Designing a minibinder against a DUF3291 domain-containing protein

The target is a DUF3291 domain-containing protein: MLRSRWRAGPAAGAQGPVLVAITEFTARNPLHLPGIARAGFALAREWDDLEGAVGVWLWAEPGRRRTGSVSVWTGERAVRGFVRLPAHVAIMRRYRGRGSLSSATWTAERFDEREIWRTAYRRLSRAPEGAAPRP

The starting binder is: GKSSYLSRILEEIDAMVEILSSFEVSDSPDDIREYRFIVRQMNTIARRALERVKKSGGNDEDVRRLKRFIRRADSFRASVRRSQ

All structures and effects on binding here are computed predictions, not measurements.

The first step mutates binder Glu12, which only grazes target Leu31, Pro34 and Gly35, to Leu. Which is predicted to bind more tightly, the variant or the starting binder? The variant, which becomes the working design. Leu12 rests against target Pro34, whose nonpolar ring probably suits a hydrocarbon better than a carboxylate.

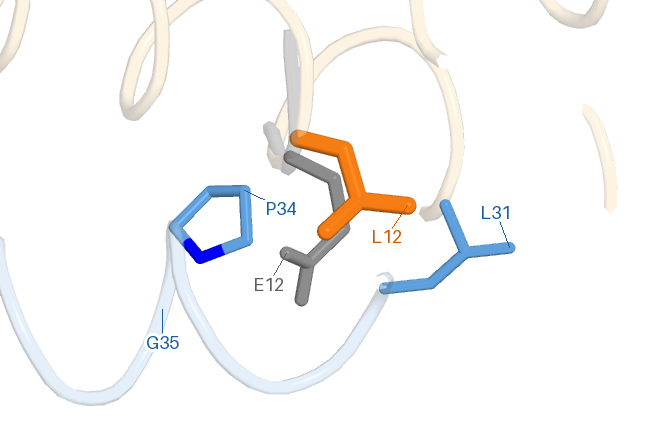
Binder Glu12 (old side chain, gray) to Leu (new, orange), with target Leu31, Pro34 and Gly35 in blue. Each close-up shows one of several predicted models, with close polar atoms joined by dashes; the description keeps to bonds found in a majority of the models.

Binder Ile45 lies against target Leu31. How does Ile45 to Gln affect the predicted favorability of binding? It goes up, and the mutation is kept. Gln45 still meets Leu31, while binder Ile19 gains target Arg38 and Phe41, so the benefit may be indirect.

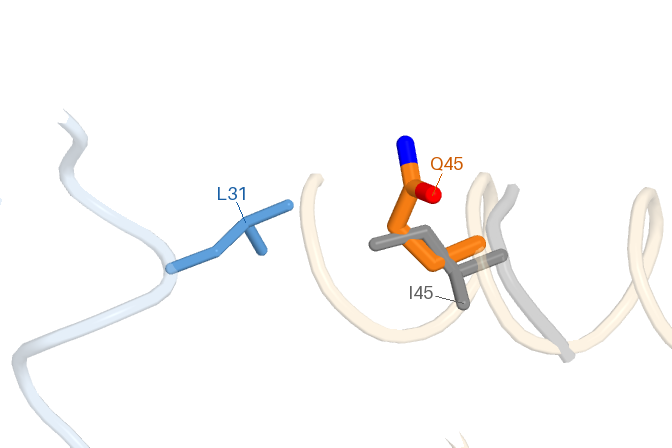
Ile45 to Gln, with target Leu31.

Binder Glu11 forms a salt bridge with target Arg94, and binder Phe37 touches target Pro30, Pro62 and Gly63. Do Glu11 to Thr and Phe37 to Ile together improve affinity? No, predicted affinity is steady, and the working design stands. Thr11 loses the bridge and Ile37 keeps only Pro62, suggesting that the lost contacts are dispensable.

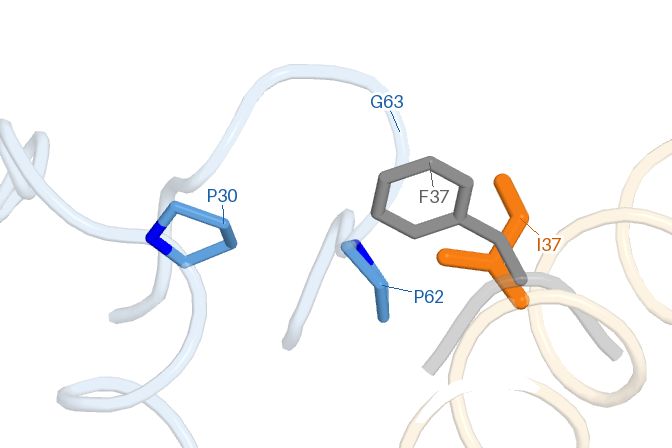
Phe37 to Ile, with target Pro30, Pro62 and Gly63.

Binder Asp14 just brushes target Arg38. Does Asp14 to Ser improve or worsen modelled binding? Neither; it looks neutral and is not kept. Serine is equally peripheral, although binder Ile19 loses target Arg38 and Phe41.

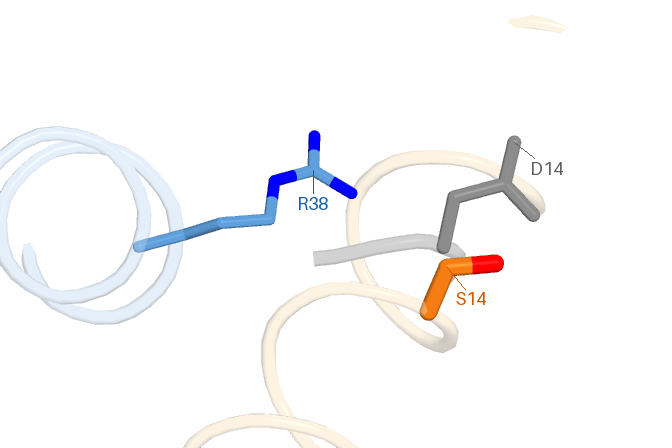
Asp14 to Ser, with target Arg38.

Binder Phe23, in a loop, nestles among target Leu2, Arg3, Ala37, Phe41, Leu58, Trp59 and Ala60. Binder Glu34 touches target Leu2, Glu61 and Pro62 and hydrogen-bonds to the Gly63 backbone. With Phe23 to Gln and Glu34 to Ser, would the binder be expected to hold the target more tightly or less? Far less tightly, by prediction, so both are dropped. The variant cannot be placed reliably on the target. Losing an aromatic ring from a largely hydrophobic pocket is a plausible cause, but neither mutation is tested alone.

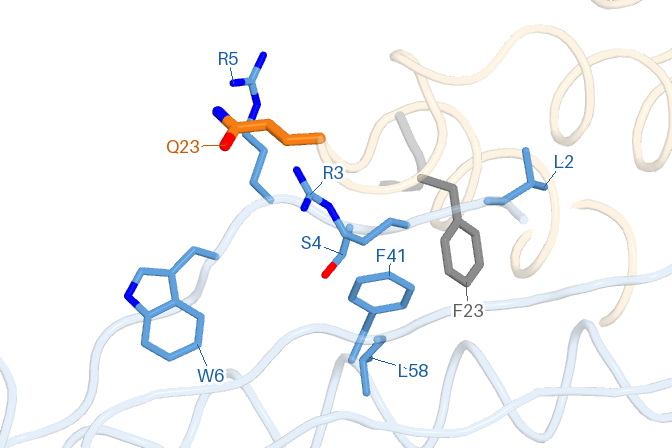
Phe23 to Gln, laid onto the earlier design's pose, with target residues including Leu2, Phe41 and Leu58.

Binder Glu24 pairs its backbone with target Arg3, touches Ser4 and Arg5, and forms salt bridges with both arginines. Is Glu24 to Met predicted to strengthen or weaken binding? To weaken it, so glutamate stays. Methionine preserves the backbone hydrogen bond and the packing, which points to the lost charge pairing.

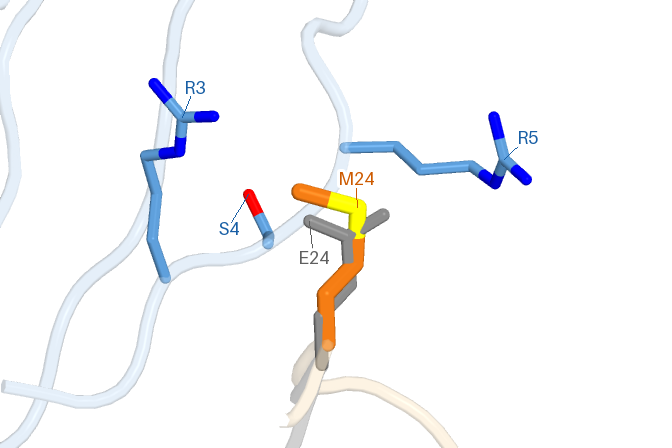
Glu24 to Met, with target Arg3, Ser4 and Arg5.

The next step combines Leu12 to Met, Asp14 to Glu, Asp31 to Val and Glu34 to Asp. Binder Leu12 currently touches target Leu31, Asp14 grazes target Arg38, Asp31 meets target Leu2 and hydrogen-bonds to the Met1 backbone, and Glu34 bonds to target Gly63. Which is expected to bind more tightly, this variant or the working design? The working design, which stays. Met12 adds target Pro34, but Glu14 has no stable partner, Val31 loses its hydrogen bond, and the shorter Asp34 bonds to target Met1 instead of Gly63. Several changes could share the blame.

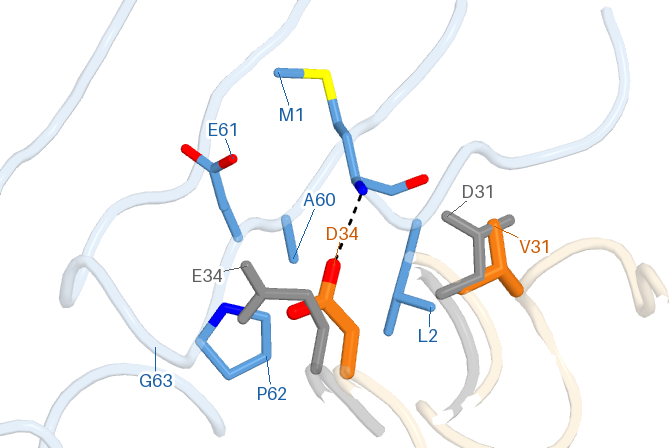
Glu34 to Asp and Asp31 to Val, with target Met1, Leu2 and Ala60 through Gly63.

Binder Phe23 occupies the pocket around target Phe41 and Trp59. How does Phe23 to Trp affect the computed favorability of binding? It goes down, and phenylalanine is retained. Tryptophan reaches much the same residues, but binder Leu12 loses target Leu31 and binder Ile19 loses target Arg38. The larger ring may nudge the first helix out of place.

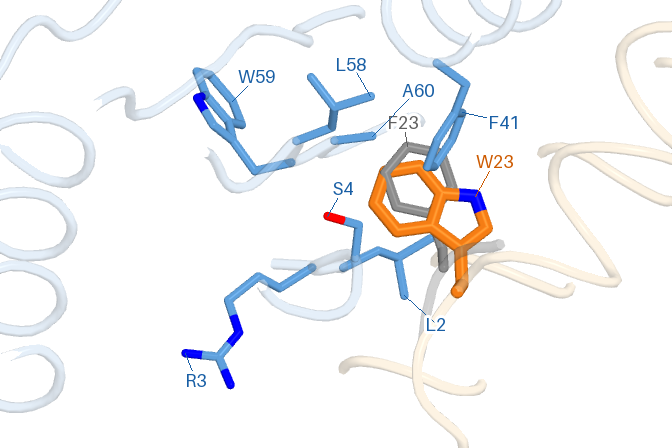
Phe23 to Trp, with target residues including Leu2, Phe41 and Trp59.

Binder Met42, in the second helix, hardly reaches target Leu31 and Pro34. Does Met42 to Asn improve affinity? No, predicted affinity drops sharply, and the mutation is discarded. Asn42 makes no lasting target contact, and binder Ile38 loses target Pro34. These small changes hardly explain the drop; methionine may support the binder's own hydrophobic packing.

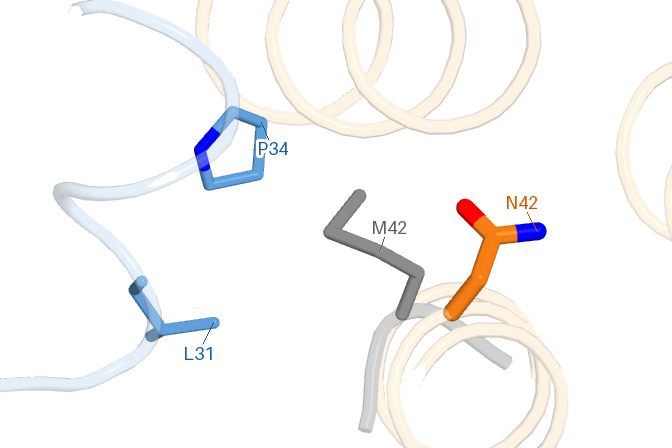
Met42 to Asn, with target Leu31 and Pro34.

Binder Asp31 contacts target Met1 and Leu2, while binder Phe37 covers target Pro30, Pro62 and Gly63. Does Asp31 to Ser with Phe37 to Ile improve or worsen predicted binding? Neither, so the working design is unchanged. Ser31 gives up the hydrogen bond to Met1, and Ile37 again holds only Pro62, which appears sufficient.

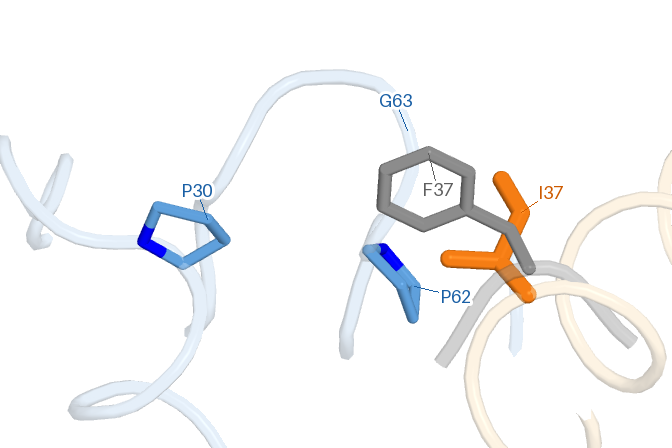
Phe37 to Ile, with target Pro30, Pro62 and Gly63.

Binder Ile19 sits against target Pro34, Ala37, Arg38 and Phe41, and binder Ile38 against target Pro34 and Pro62. Binder Asp31 and Glu34 bond to the target backbone. Would Ile19 to Leu, Asp31 to Glu, Glu34 to Asp and Ile38 to Val together give a stronger binder or a weaker one? A much weaker one in the prediction, and none of the mutations is kept. Leu19 only skims the target, Val38 loses Pro34, Glu31 loses its hydrogen bond, and Asp34 switches from target Gly63 to Met1. Looser packing may contribute, though no mutation is isolated.

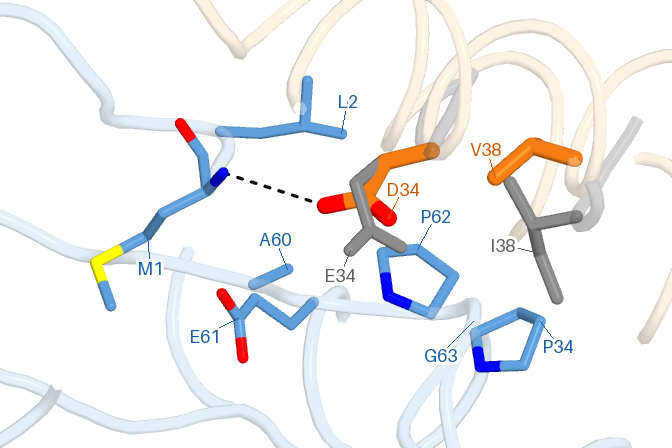
Glu34 to Asp and Ile38 to Val, with target residues including Met1, Pro34 and Pro62.

Binder Phe37 spans target Pro30, Pro62 and Gly63. Is Phe37 to Leu predicted to strengthen or weaken binding? To weaken it greatly, so it is set aside. Leu37 merely grazes Gly63, and other contacts loosen. Isoleucine keeps Pro62 and is tolerated in the earlier pairs, so a shape that reaches this proline probably matters more than hydrophobicity alone.

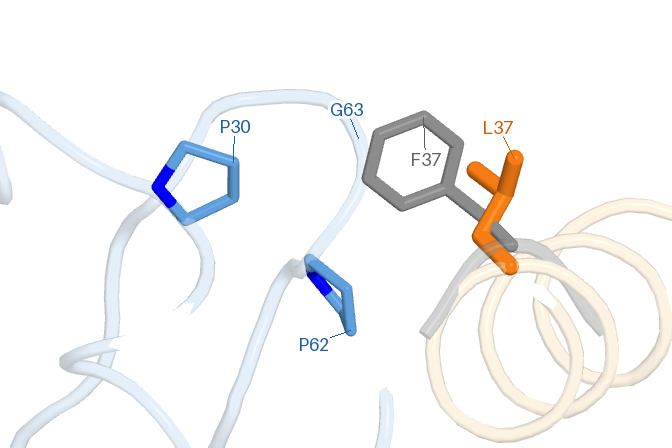
Phe37 to Leu, with target Pro30, Pro62 and Gly63.

In the binder's first helix, Met16 touches target Pro34 and Ser22 touches target Phe41. Which is predicted to bind more tightly, the working design or a variant with Met16 to Phe and Ser22 to Gly? The variant, and both mutations carry forward. Phe16 stays on Pro34, Gly22 scarcely meets Phe41, and binder Glu11 gains a salt bridge with target Arg38. Aromatic rings often stack well on proline, but either mutation could be responsible.

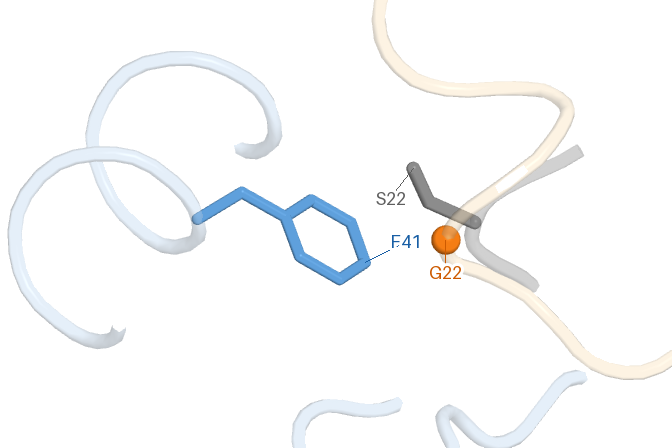
Ser22 to Gly, with target Phe41.

Now come Ala15 to Trp, Asp31 to Ile, Met42 to Ser and Gln45 to Ile. Binder Ala15 meets target Pro34 and Arg38, Asp31 meets target Met1 and Leu2, Met42 grazes target Leu31 and Pro34, and Gln45 touches target Leu31. Does the set improve affinity? No, predicted affinity falls steeply, and the set is dropped. Trp15 adds target Gly35 and Ile45 keeps Leu31, but Ile31 loses Met1 and Ser42 has no stable contact. A polar residue at binder position 42 is again a suspect, among others.

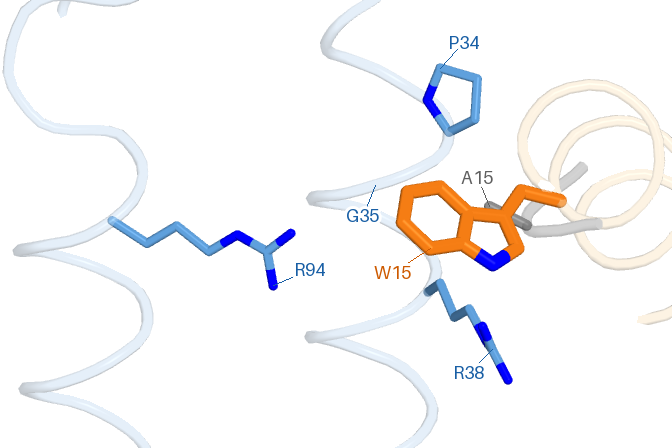
Ala15 to Trp, with target Pro34, Gly35, Arg38 and Arg94.

Binder Asp14 now has no consistent target contact. Does Asp14 to Ala improve or worsen modelled binding? It worsens it, so aspartate stays. Ala14 only brushes target Arg38, and the contacts do not explain the loss.

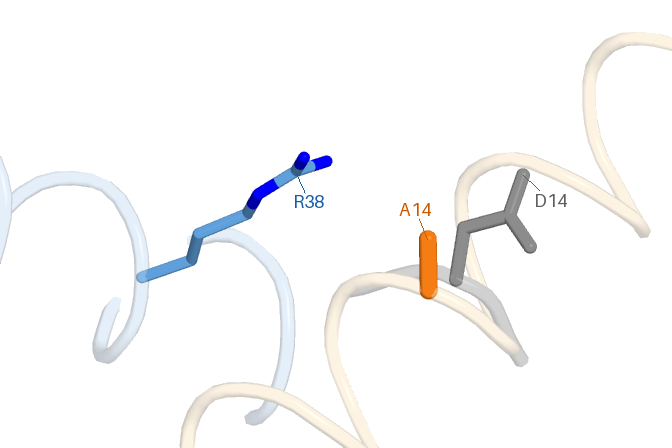
Asp14 to Ala, with target Arg38.

Binder Asp31 still bonds to the target's Met1 backbone and touches its Leu2. Would Asp31 to Ser alone tighten or loosen the binder's predicted hold on the target? Neither, and it is not adopted. Ser31 loses the bond, but binder Asp30 forms one to Met1, perhaps compensating.

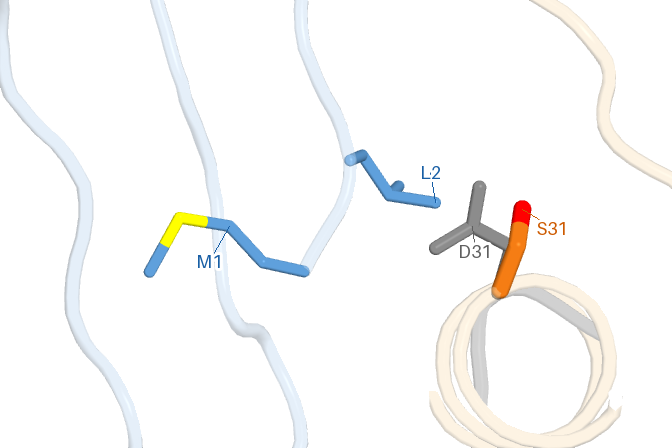
Asp31 to Ser, with target Met1 and Leu2.

Binder Glu34 contacts target Leu2, Pro62 and Gly63 and sits against the target's similarly charged Glu61. Is Glu34 to Gln predicted to strengthen or weaken binding? Neither, so the working design stands. Glutamine keeps these contacts without the charge. However, binder Asp30 now approaches Glu61 as it bonds to target Met1, possibly offsetting the relief.

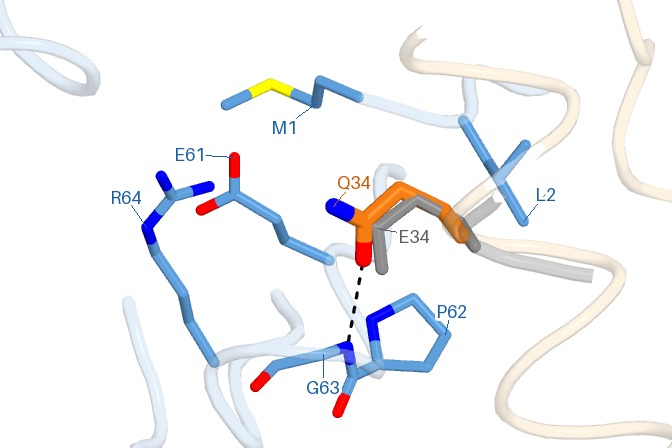
Glu34 to Gln, with target residues including Leu2, Glu61, Pro62 and Gly63.

Binder Tyr5 and Ile13 make no regular target contact, while binder Glu34 and Phe37 meet the target around Pro62 and Gly63. How do Tyr5 to His, Ile13 to Leu, Glu34 to Gln and Phe37 to Ile together affect the predicted favorability of binding? It goes up, and all are kept. His5 and Leu13 remain off the interface, Gln34 keeps Gly63, and Ile37 holds Pro62. Binder Glu18 gains a salt bridge with target Arg45, while binder Glu11 loses its bridge to target Arg38. No single mutation can be credited.

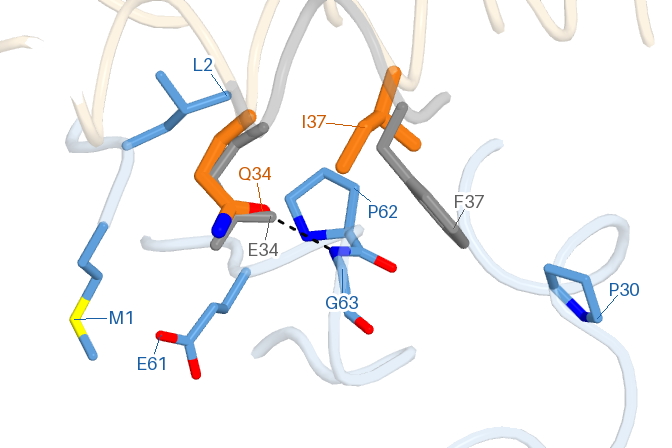
Glu34 to Gln and Phe37 to Ile, with target residues including Pro30, Glu61, Pro62 and Gly63.

This design is the best overall, predicted to bind far better than the start: GKSSHLSRILELLDAFVEILSGFEVSDSPDDIRQYRIIVRQMNTQARRALERVKKSGGNDEDVRRLKRFIRRADSFRASVRRSQ

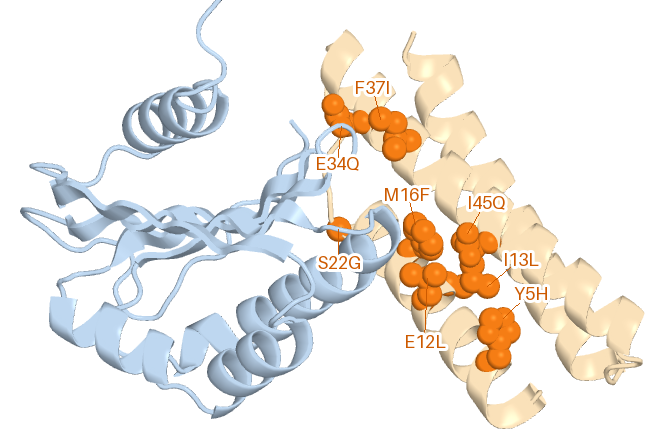
The final complex, with the target pale blue, the binder pale orange and side chains that differ from the start as orange spheres.

The design carries Leu12, Gln45, Phe16, Gly22, His5, Leu13, Gln34 and Ile37 as its retained mutations. Along the binder's first helix, the predictions favor nonpolar Leu12, Ala15, Phe16 and Ile19 around target Pro34, with acidic Glu18 facing target Arg38 and Arg45. In the binder's loop, they favor Phe23 in the pocket by target Phe41 and Trp59, and Glu24 beside target Arg3 and Arg5.

On the second helix, they favor Glu or Gln at 34, long enough to reach target Gly63, and Phe or Ile at 37 with Ile38 against target Pro62, along with Met42 and Gln45. Binder position 31 accepts Asp or Ser. The predictions argue against Trp at 23, Met at 24, Ala at 14 and especially Leu at 37 or Asn at 42. Gln at 23, Asp at 34 and Leu at 19 are also doubtful, though they appear only in combinations.